Q: An arginine on a target loop stands out at this site, ringed by aromatic and charged binder side chains. The target is a bacterial dinitrogenase iron-molybdenum cofactor biosynthesis domain-containing protein: MTLHKIAIPILGEEIVPRFDLTTEVIILTTVNDSDIQDKKIIVLPRSSSDELCHTLLAQDINTLICGAIEDEYYEFLKWKKIKVFDGVSGAWASAFKRWQTQTLNPGDILFTRMVEGNFI

The starting design, our first parent, is a 66-residue minibinder: DEEFLNKKIKEIFDGRKFRITLRVILESLVHLPDFFIEKVGIDPEEIEELIKEAIKVLEKLEKEKQ

Computed backbone of the complex, before any changes:
Amino acid sequence: MTLHKIAIPILGEEIVPRFDLTTEVIILTTVNDSDIQDKKIIVLPRSSSDELCHTLLAQDINTLICGAIEDEYYEFLKWKKIKVFDGVSGAWASAFKRWQTQTLNPGDILFTRMVEGNFI
Amino acid sequence: DEEFLNKKIKEIFDGRKFRITLRVILESLVHLPDFFIEKVGIDPEEIEELIKEAIKVLEKLEKEKQ
Repeated sequence: MTLHKIAIPILGEEIVPRFDLTTEVIILTTVNDSDIQDKKIIVLPRSSSDELCHTLLAQDINTLICGAIEDEYYEFLKWKKIKVFDGVSGAWASAFKRWQTQTLNPGDILFTRMVEGNFI
Repeated sequence: DEEFLNKKIKEIFDGRKFRITLRVILESLVHLPDFFIEKVGIDPEEIEELIKEAIKVLEKLEKEKQ
């Protein structure tokens, strides 16, 4: 049995577009990279890359799925052995499902609606 | 119009180096304009023009895939 903790910075149902502007993080604890054992949301007292990185380390996160992240913080998290899927956009649940099926790639665009003239 | 977009993208990221592709930025602008107004601080008067330019570029990228 292998426990794996995935963190996703969120804004409602969406992945927050900028890592450094994150105020909520959903943390999913999975067994054997598939079944959810636990799900919790952490609210950050302020949005900053430093604050979020500290939280990720304190929570023993194995994988981060996030939007735009600065190179400095990306390299720091990689150095800390966190697998990073960065530049991902759209519904966080869609990104998690792709992670479960090993089809998630950095840069994936997972908005559930097509680009049409009614978006504003 | 490409120069307008590049200028605004630089402002959206505070001139900092983020790991992100142009397509992801444009799709996020189109789908999540309130985030850019409320959290990034883009001028609400400018957001409509920015979205129009983003759509133009996204349409161009789709044609190049054909």

How are swaps in the binder judged?

A: Each trial is compared with the parent, the best design so far. The structures, and any rise or fall in binding, are computed rather than measured.

Q: Does S28I+F35V strengthen binding? Ser28 grazes target Ser89 and Phe111, while Phe35 lies against target Leu11, Val16, Pro17 and Leu21.

A: No, predicted binding gets much weaker, and no reliable pose emerges. Valine may be too short for that hydrophobic patch, though either swap could be responsible.

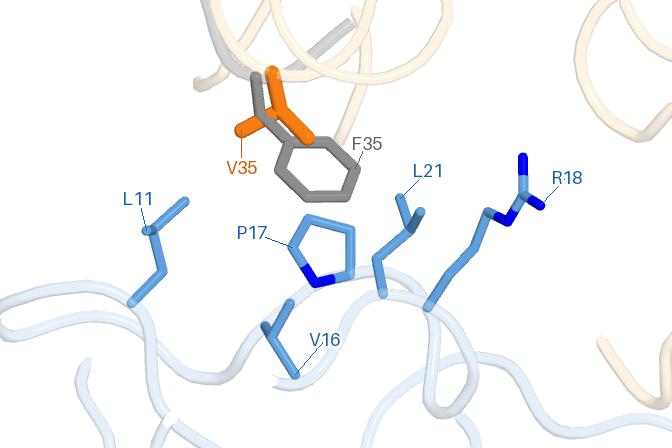
F35V near target Leu11, Val16, Pro17 and Leu21, with the old side chain gray, the new one orange and target residues blue. These views use one predicted model apiece and draw its polar contacts as dashes; the discussion ignores those that don't recur across predictions.

Q: What is the expected effect of R19Q+F36K? Arg19 pairs backbones with target Ile69, touches Asp71 and Tyr74, and salt-bridges Asp86. Binder Phe36 skims target Pro17.

A: It is expected to diminish binding greatly, leaving the binder's placement uncertain. Losing the charge facing Asp86 is one plausible cause.

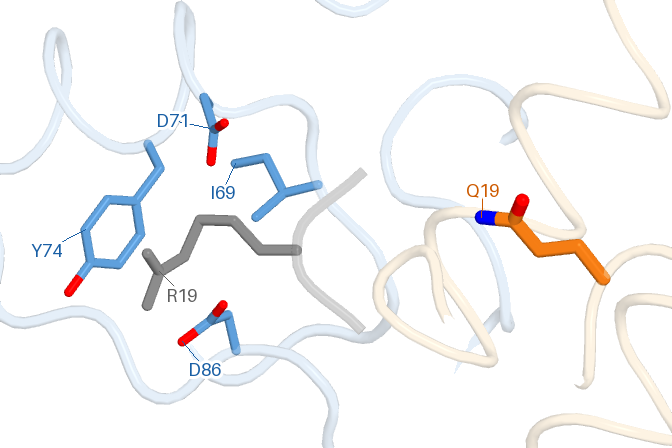
R19Q laid onto the parent's pose, beside target Ile69, Asp71, Tyr74 and Asp86.

Q: Does binding rise after R16K+R19Y+R23Y+L32E? Besides Arg19, this replaces Arg16, salt-bridged to target Asp20 and Glu70; Arg23, against target Ile109; and Leu32, against target Glu14, Pro17 and Phe111.

A: No, it is predicted to fall steeply, with no dependable pose. Tyrosine cannot keep Arg19's salt bridge, and glutamate may repel Glu14.

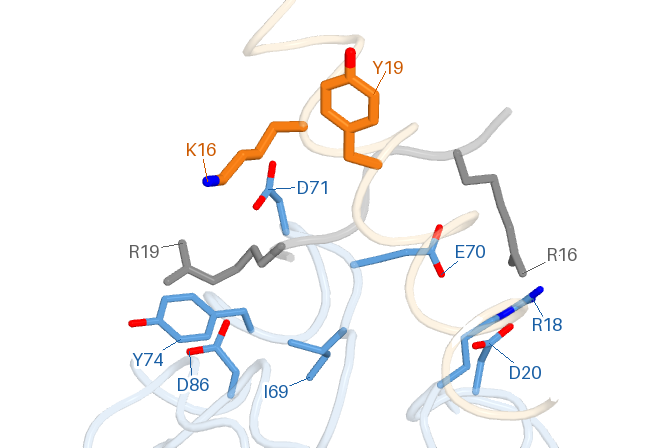
R19Y+R16K laid onto the parent's pose, near target Asp20, Glu70 and Asp86.

Q: Does F18M+R19K+E27D+L32H strengthen binding? Of the newly changed residues, Phe18 nestles among target Arg18, Asp20, Ala68, Ile69 and Glu70, and Glu27 meets target Ile109 and Phe111.

A: No, modelled binding gets far weaker and the complex is unresolved. Keeping a positive charge at binder position 19 is not enough in this combination.

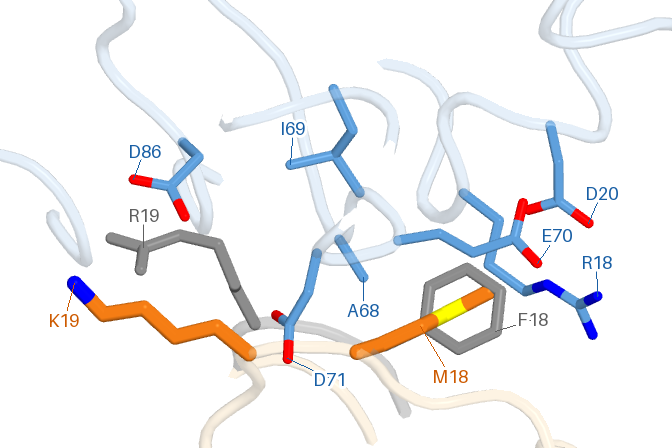
R19K+F18M near target Arg18, Ile69, Glu70 and Asp86.

Q: What should K17E+F18Y+V24L+L32E do? Alongside Phe18 and Leu32, it changes Lys17, backbone-bonded to target Asp71, and Val24, against target Gly107 and Ile109.

A: It is expected to diminish binding sharply. With no trustworthy pose, crowding by the tyrosine hydroxyl and repulsion from target Glu14 are only possibilities.

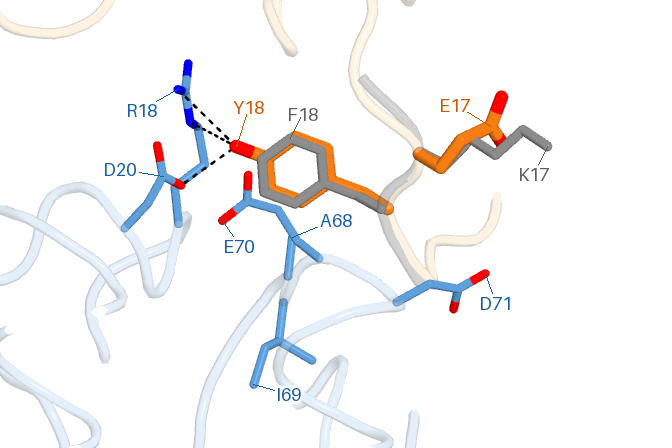
F18Y+K17E near target Arg18, Asp20, Glu70 and Asp71.

Q: Does binding rise after F13Y+D14N+R16E+F35T? Phe13 leans on target Arg18 and Asp14 salt-bridges it, while binder Arg16 and Phe35 hold their acidic and hydrophobic patches.

A: No, predicted binding falls heavily, without a settled pose. Glutamate would face target Asp20 and Glu70, probably one of several costs.

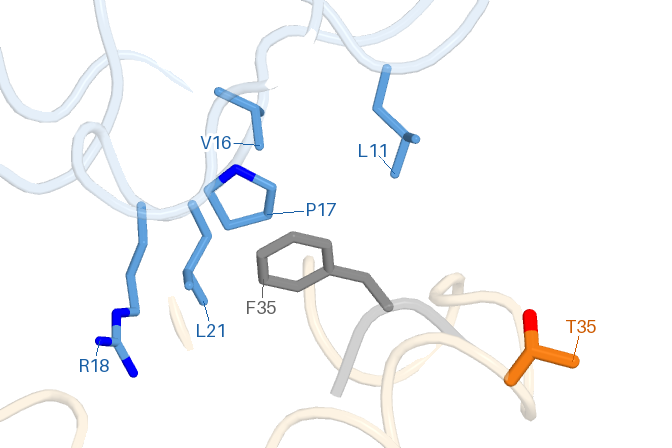
F35T laid onto the parent's pose, beside target Leu11, Val16, Pro17 and Leu21.

Q: Does H31Y+F35Y strengthen binding? His31 rests on target Phe111, and Phe35 on the patch around target Pro17.

A: No, it is predicted to get much weaker, with no convincing placement. The patch may not tolerate a hydroxyl, but neither swap is isolated.

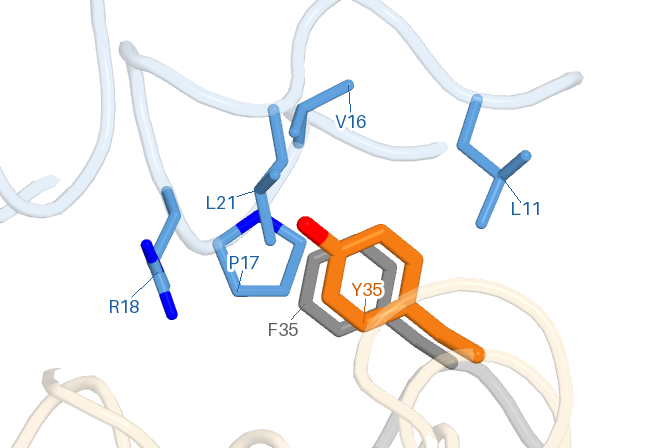
F35Y near target Leu11, Val16, Pro17 and Leu21.

Q: What is expected of E27F+S28L, in the binder's second helix? Glu27 lies on target Ile109 and Phe111, and Ser28 hardly reaches target Ser89 and Phe111.

A: It is expected to enhance binding, and becomes the parent. Phe27 keeps those neighbours and adds target Phe119, Leu28 fits against target Pro17, Ser89 and Phe111, and binder Phe35 gains target Arg18. Together the larger nonpolar side chains probably cover this greasy surface better.

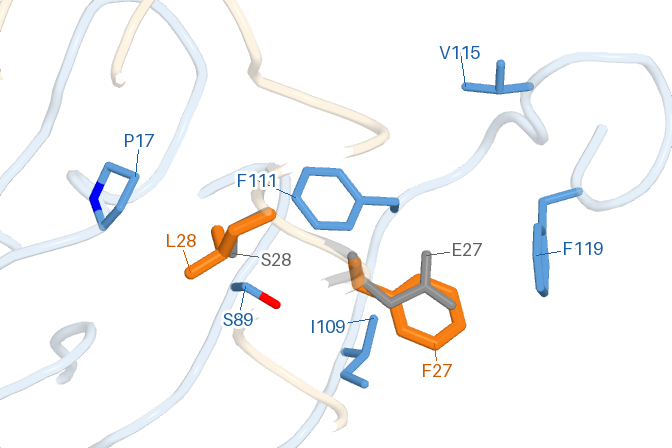
E27F+S28L near target Pro17, Ser89, Ile109, Phe111 and Phe119.

Q: Does binding rise after I20V+V24Q+V30K+L32K? The old residues touch, respectively, target Ala68, Ile109, Val115, and the group of Glu14, Pro17 and Phe111.

A: No, it falls in the prediction. Gln24 hydrogen-bonds to the backbone of target Gly87 and Lys32 salt-bridges Glu14, but binder positions 20, 23, 28 and 30 lose packing. The polar gains apparently don't repay that.

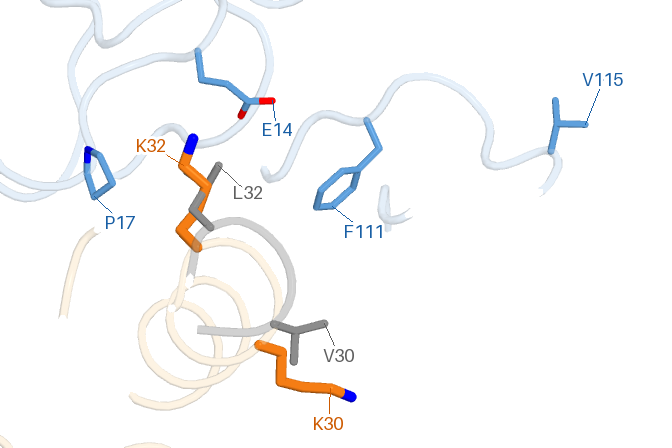
L32K+V30K near target Glu14, Pro17, Phe111 and Val115.

Q: Does L32Q alone strengthen binding? This loop leucine touches target Glu14, Pro17 and Phe111.

A: Yes, it strengthens predicted binding and is carried forward. Gln32 retains Glu14 and Phe111. A neutral amide may suit this partly polar spot, although the contacts, which thin out here and elsewhere, don't explain the gain.

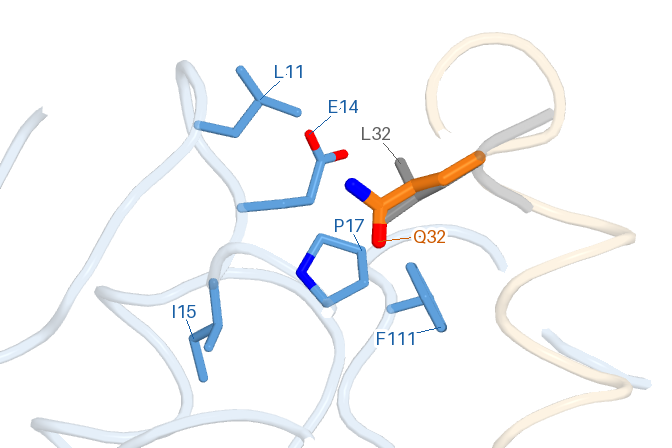
L32Q near target Glu14, Pro17 and Phe111.

Q: What should V40L do? Val40, in the third helix, just brushes target Arg18.

A: It is expected to diminish binding greatly. Leu40 grazes target Arg18 and Leu21, and binder Asp14 loses its salt bridge to Arg18. The extra bulk perhaps disturbs that arginine.

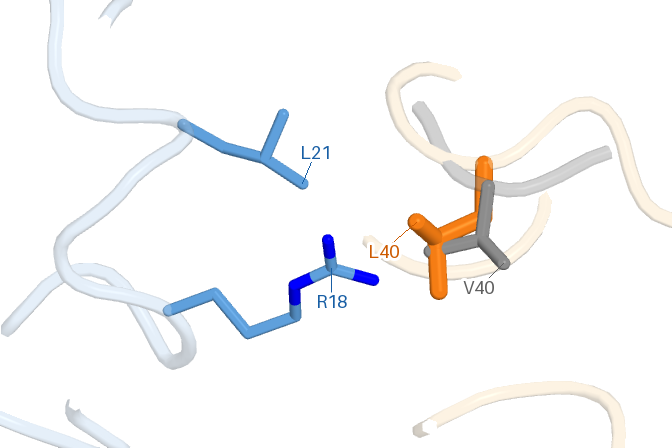
V40L near target Arg18 and Leu21.

Q: Does binding rise after V24D? Val24 sits against target Ile109.

A: No, computed binding falls steeply. Asp24 only skims target Gly107 and Ile109, and binder Arg23 loses Ile109. A carboxylate is probably costly beside this nonpolar surface.

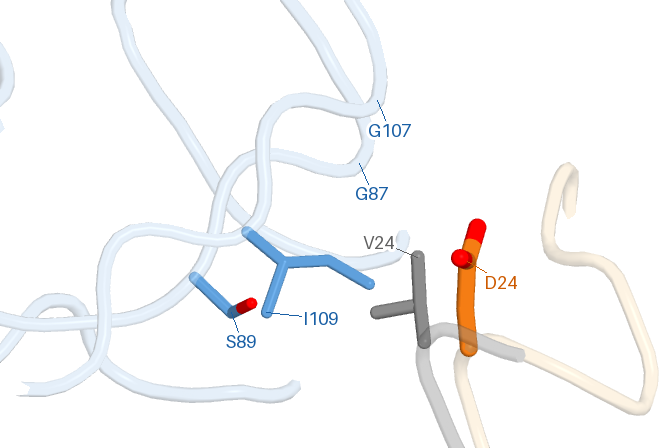
V24D near target Gly107 and Ile109.

Q: Does F18L+I55V strengthen binding? Phe18 lies between target Arg18, Asp20 and the Ala68 to Glu70 stretch; binder Ile55 has no steady target partner.

A: No, predicted binding gets far weaker. Leu18 loses Asp20 and binder Arg19 stops packing against target Ile69, though Val55 reaches target Phe119. The missing ring is the likelier cause.

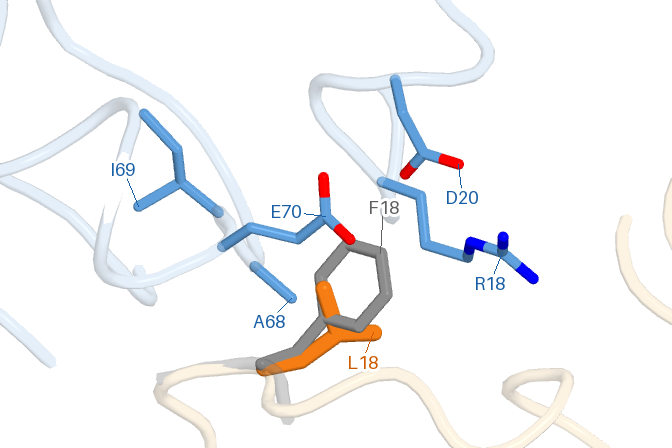
F18L near target Arg18, Asp20, Ala68, Ile69 and Glu70.

Q: What is the expected effect of I12V+D14K+F18I+R23E? Ile12's backbone, Asp14 and Phe18 all engage target Arg18, and Arg23 touches target Ile109.

A: It is expected to diminish binding severely, leaving no credible pose. Lysine may repel Arg18, compounding the loss of the ring.

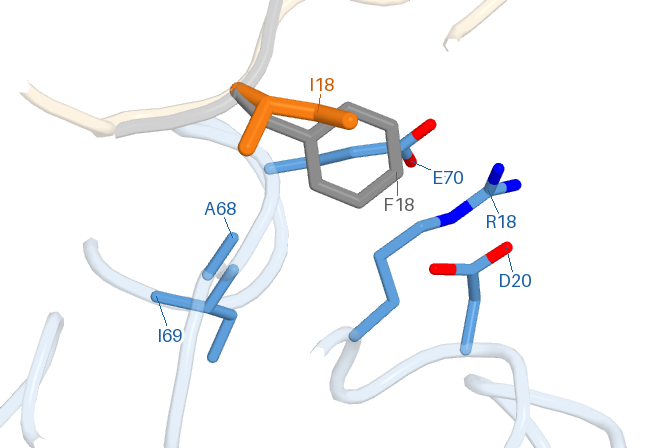
F18I near target Arg18, Asp20, Ala68, Ile69 and Glu70.

Q: Does binding rise after F27K+V30R? In this parent, Phe27 covers target Ile109 and Phe111, while Val30 makes no lasting target contact.

A: No, it is predicted to fall. Lys27 keeps only Ile109, and Arg30 merely brushes target Val115, Gly117 and Asn118. Losing aromatic packing against Phe111 plausibly contributes.

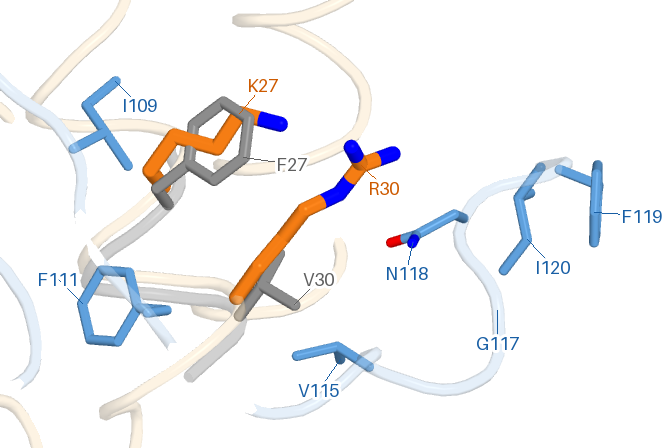
F27K+V30R near target Ile109, Phe111, Val115 and Asn118.

Q: Does R16Y+L28E strengthen binding? Arg16 pairs with target Asp20 and Glu70, and Leu28 rests on target Pro17 and Ser89.

A: No, modelled binding gets much weaker, and the placement is unreliable. Removing salt bridges and pushing a charge against Pro17 could both hurt.

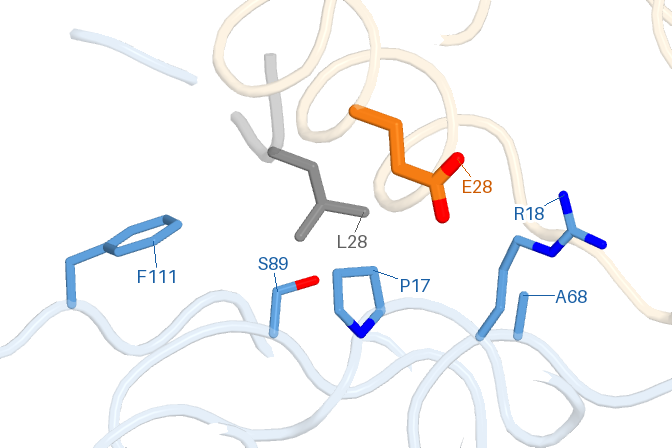
L28E near target Pro17, Ser89 and Phe111.

Q: What should F13Y do alone? Phe13, in the first helix, leans on target Arg18.

A: It is expected to diminish binding greatly. Tyr13 still meets Arg18, but binder Arg19 loses its packing against target Ile69 and a salt bridge to Asp71. The hydroxyl seems poorly tolerated, though the local contacts don't show why.

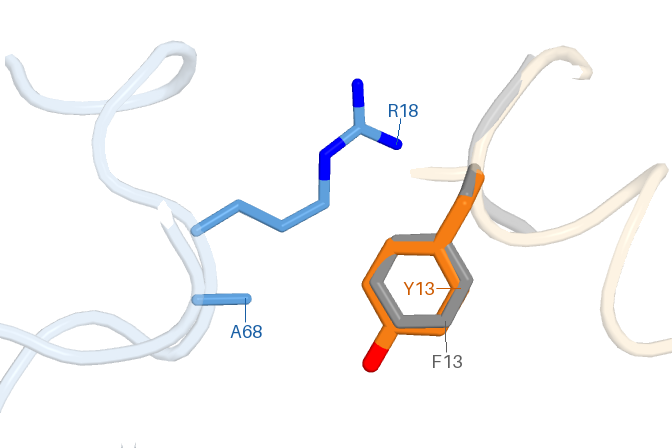
F13Y near target Arg18 and Ala68.

Q: Does binding rise after K10P+V24G+D43P+E53V? Only Val24 steadily touches the target, at Ile109.

A: Yes, predicted binding rises, and these swaps are kept. Gly24 scarcely reaches Ile109, and the others still have no steady partner. The contacts don't explain the gain, and no single swap can take the credit.

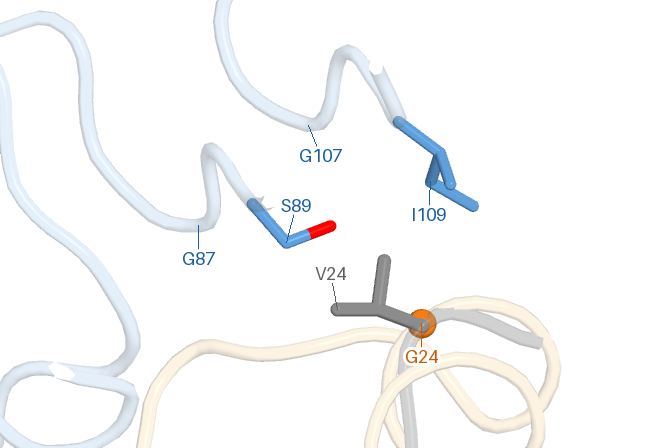
V24G near target Gly87, Ser89, Gly107 and Ile109.

Q: Which design comes out best?

A: That one, carrying K10P+V24G+E27F+S28L+L32Q+D43P+E53V. It has a confidently modelled interface and is predicted to bind far better than the start: DEEFLNKKIPEIFDGRKFRITLRGILFLLVHQPDFFIEKVGIPPEEIEELIKVAIKVLEKLEKEKQ

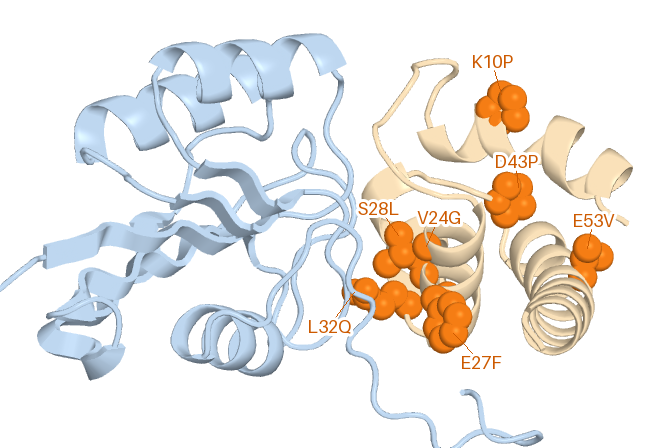
The final complex, with the target pale blue, the binder pale orange and side chains that differ from the start as orange spheres.

Q: So what does this target want from a binder?

A: The predictions favor surrounding target Arg18 with binder Phe13, Asp14 and Phe18. They also favor arginines facing the target's acids: binder Arg16 for Asp20 and Glu70, and binder Arg19 for Asp71 and Asp86.

On the hydrophobic side they favor Phe35 on the patch around target Pro17, with large nonpolar Phe27 and Leu28 around target Phe111. Neutral Gln32 suits the edge, and hydrogen-bonds to target Glu14 in the final model.

They disfavor a hydroxyl at binder position 13, aspartate at 24 and leucine at 40. Smaller or hydroxylated residues at 18 and 35, charges at 27, 28 and 32, and replacing either of those arginines also fare poorly, though that evidence comes only from combined swaps.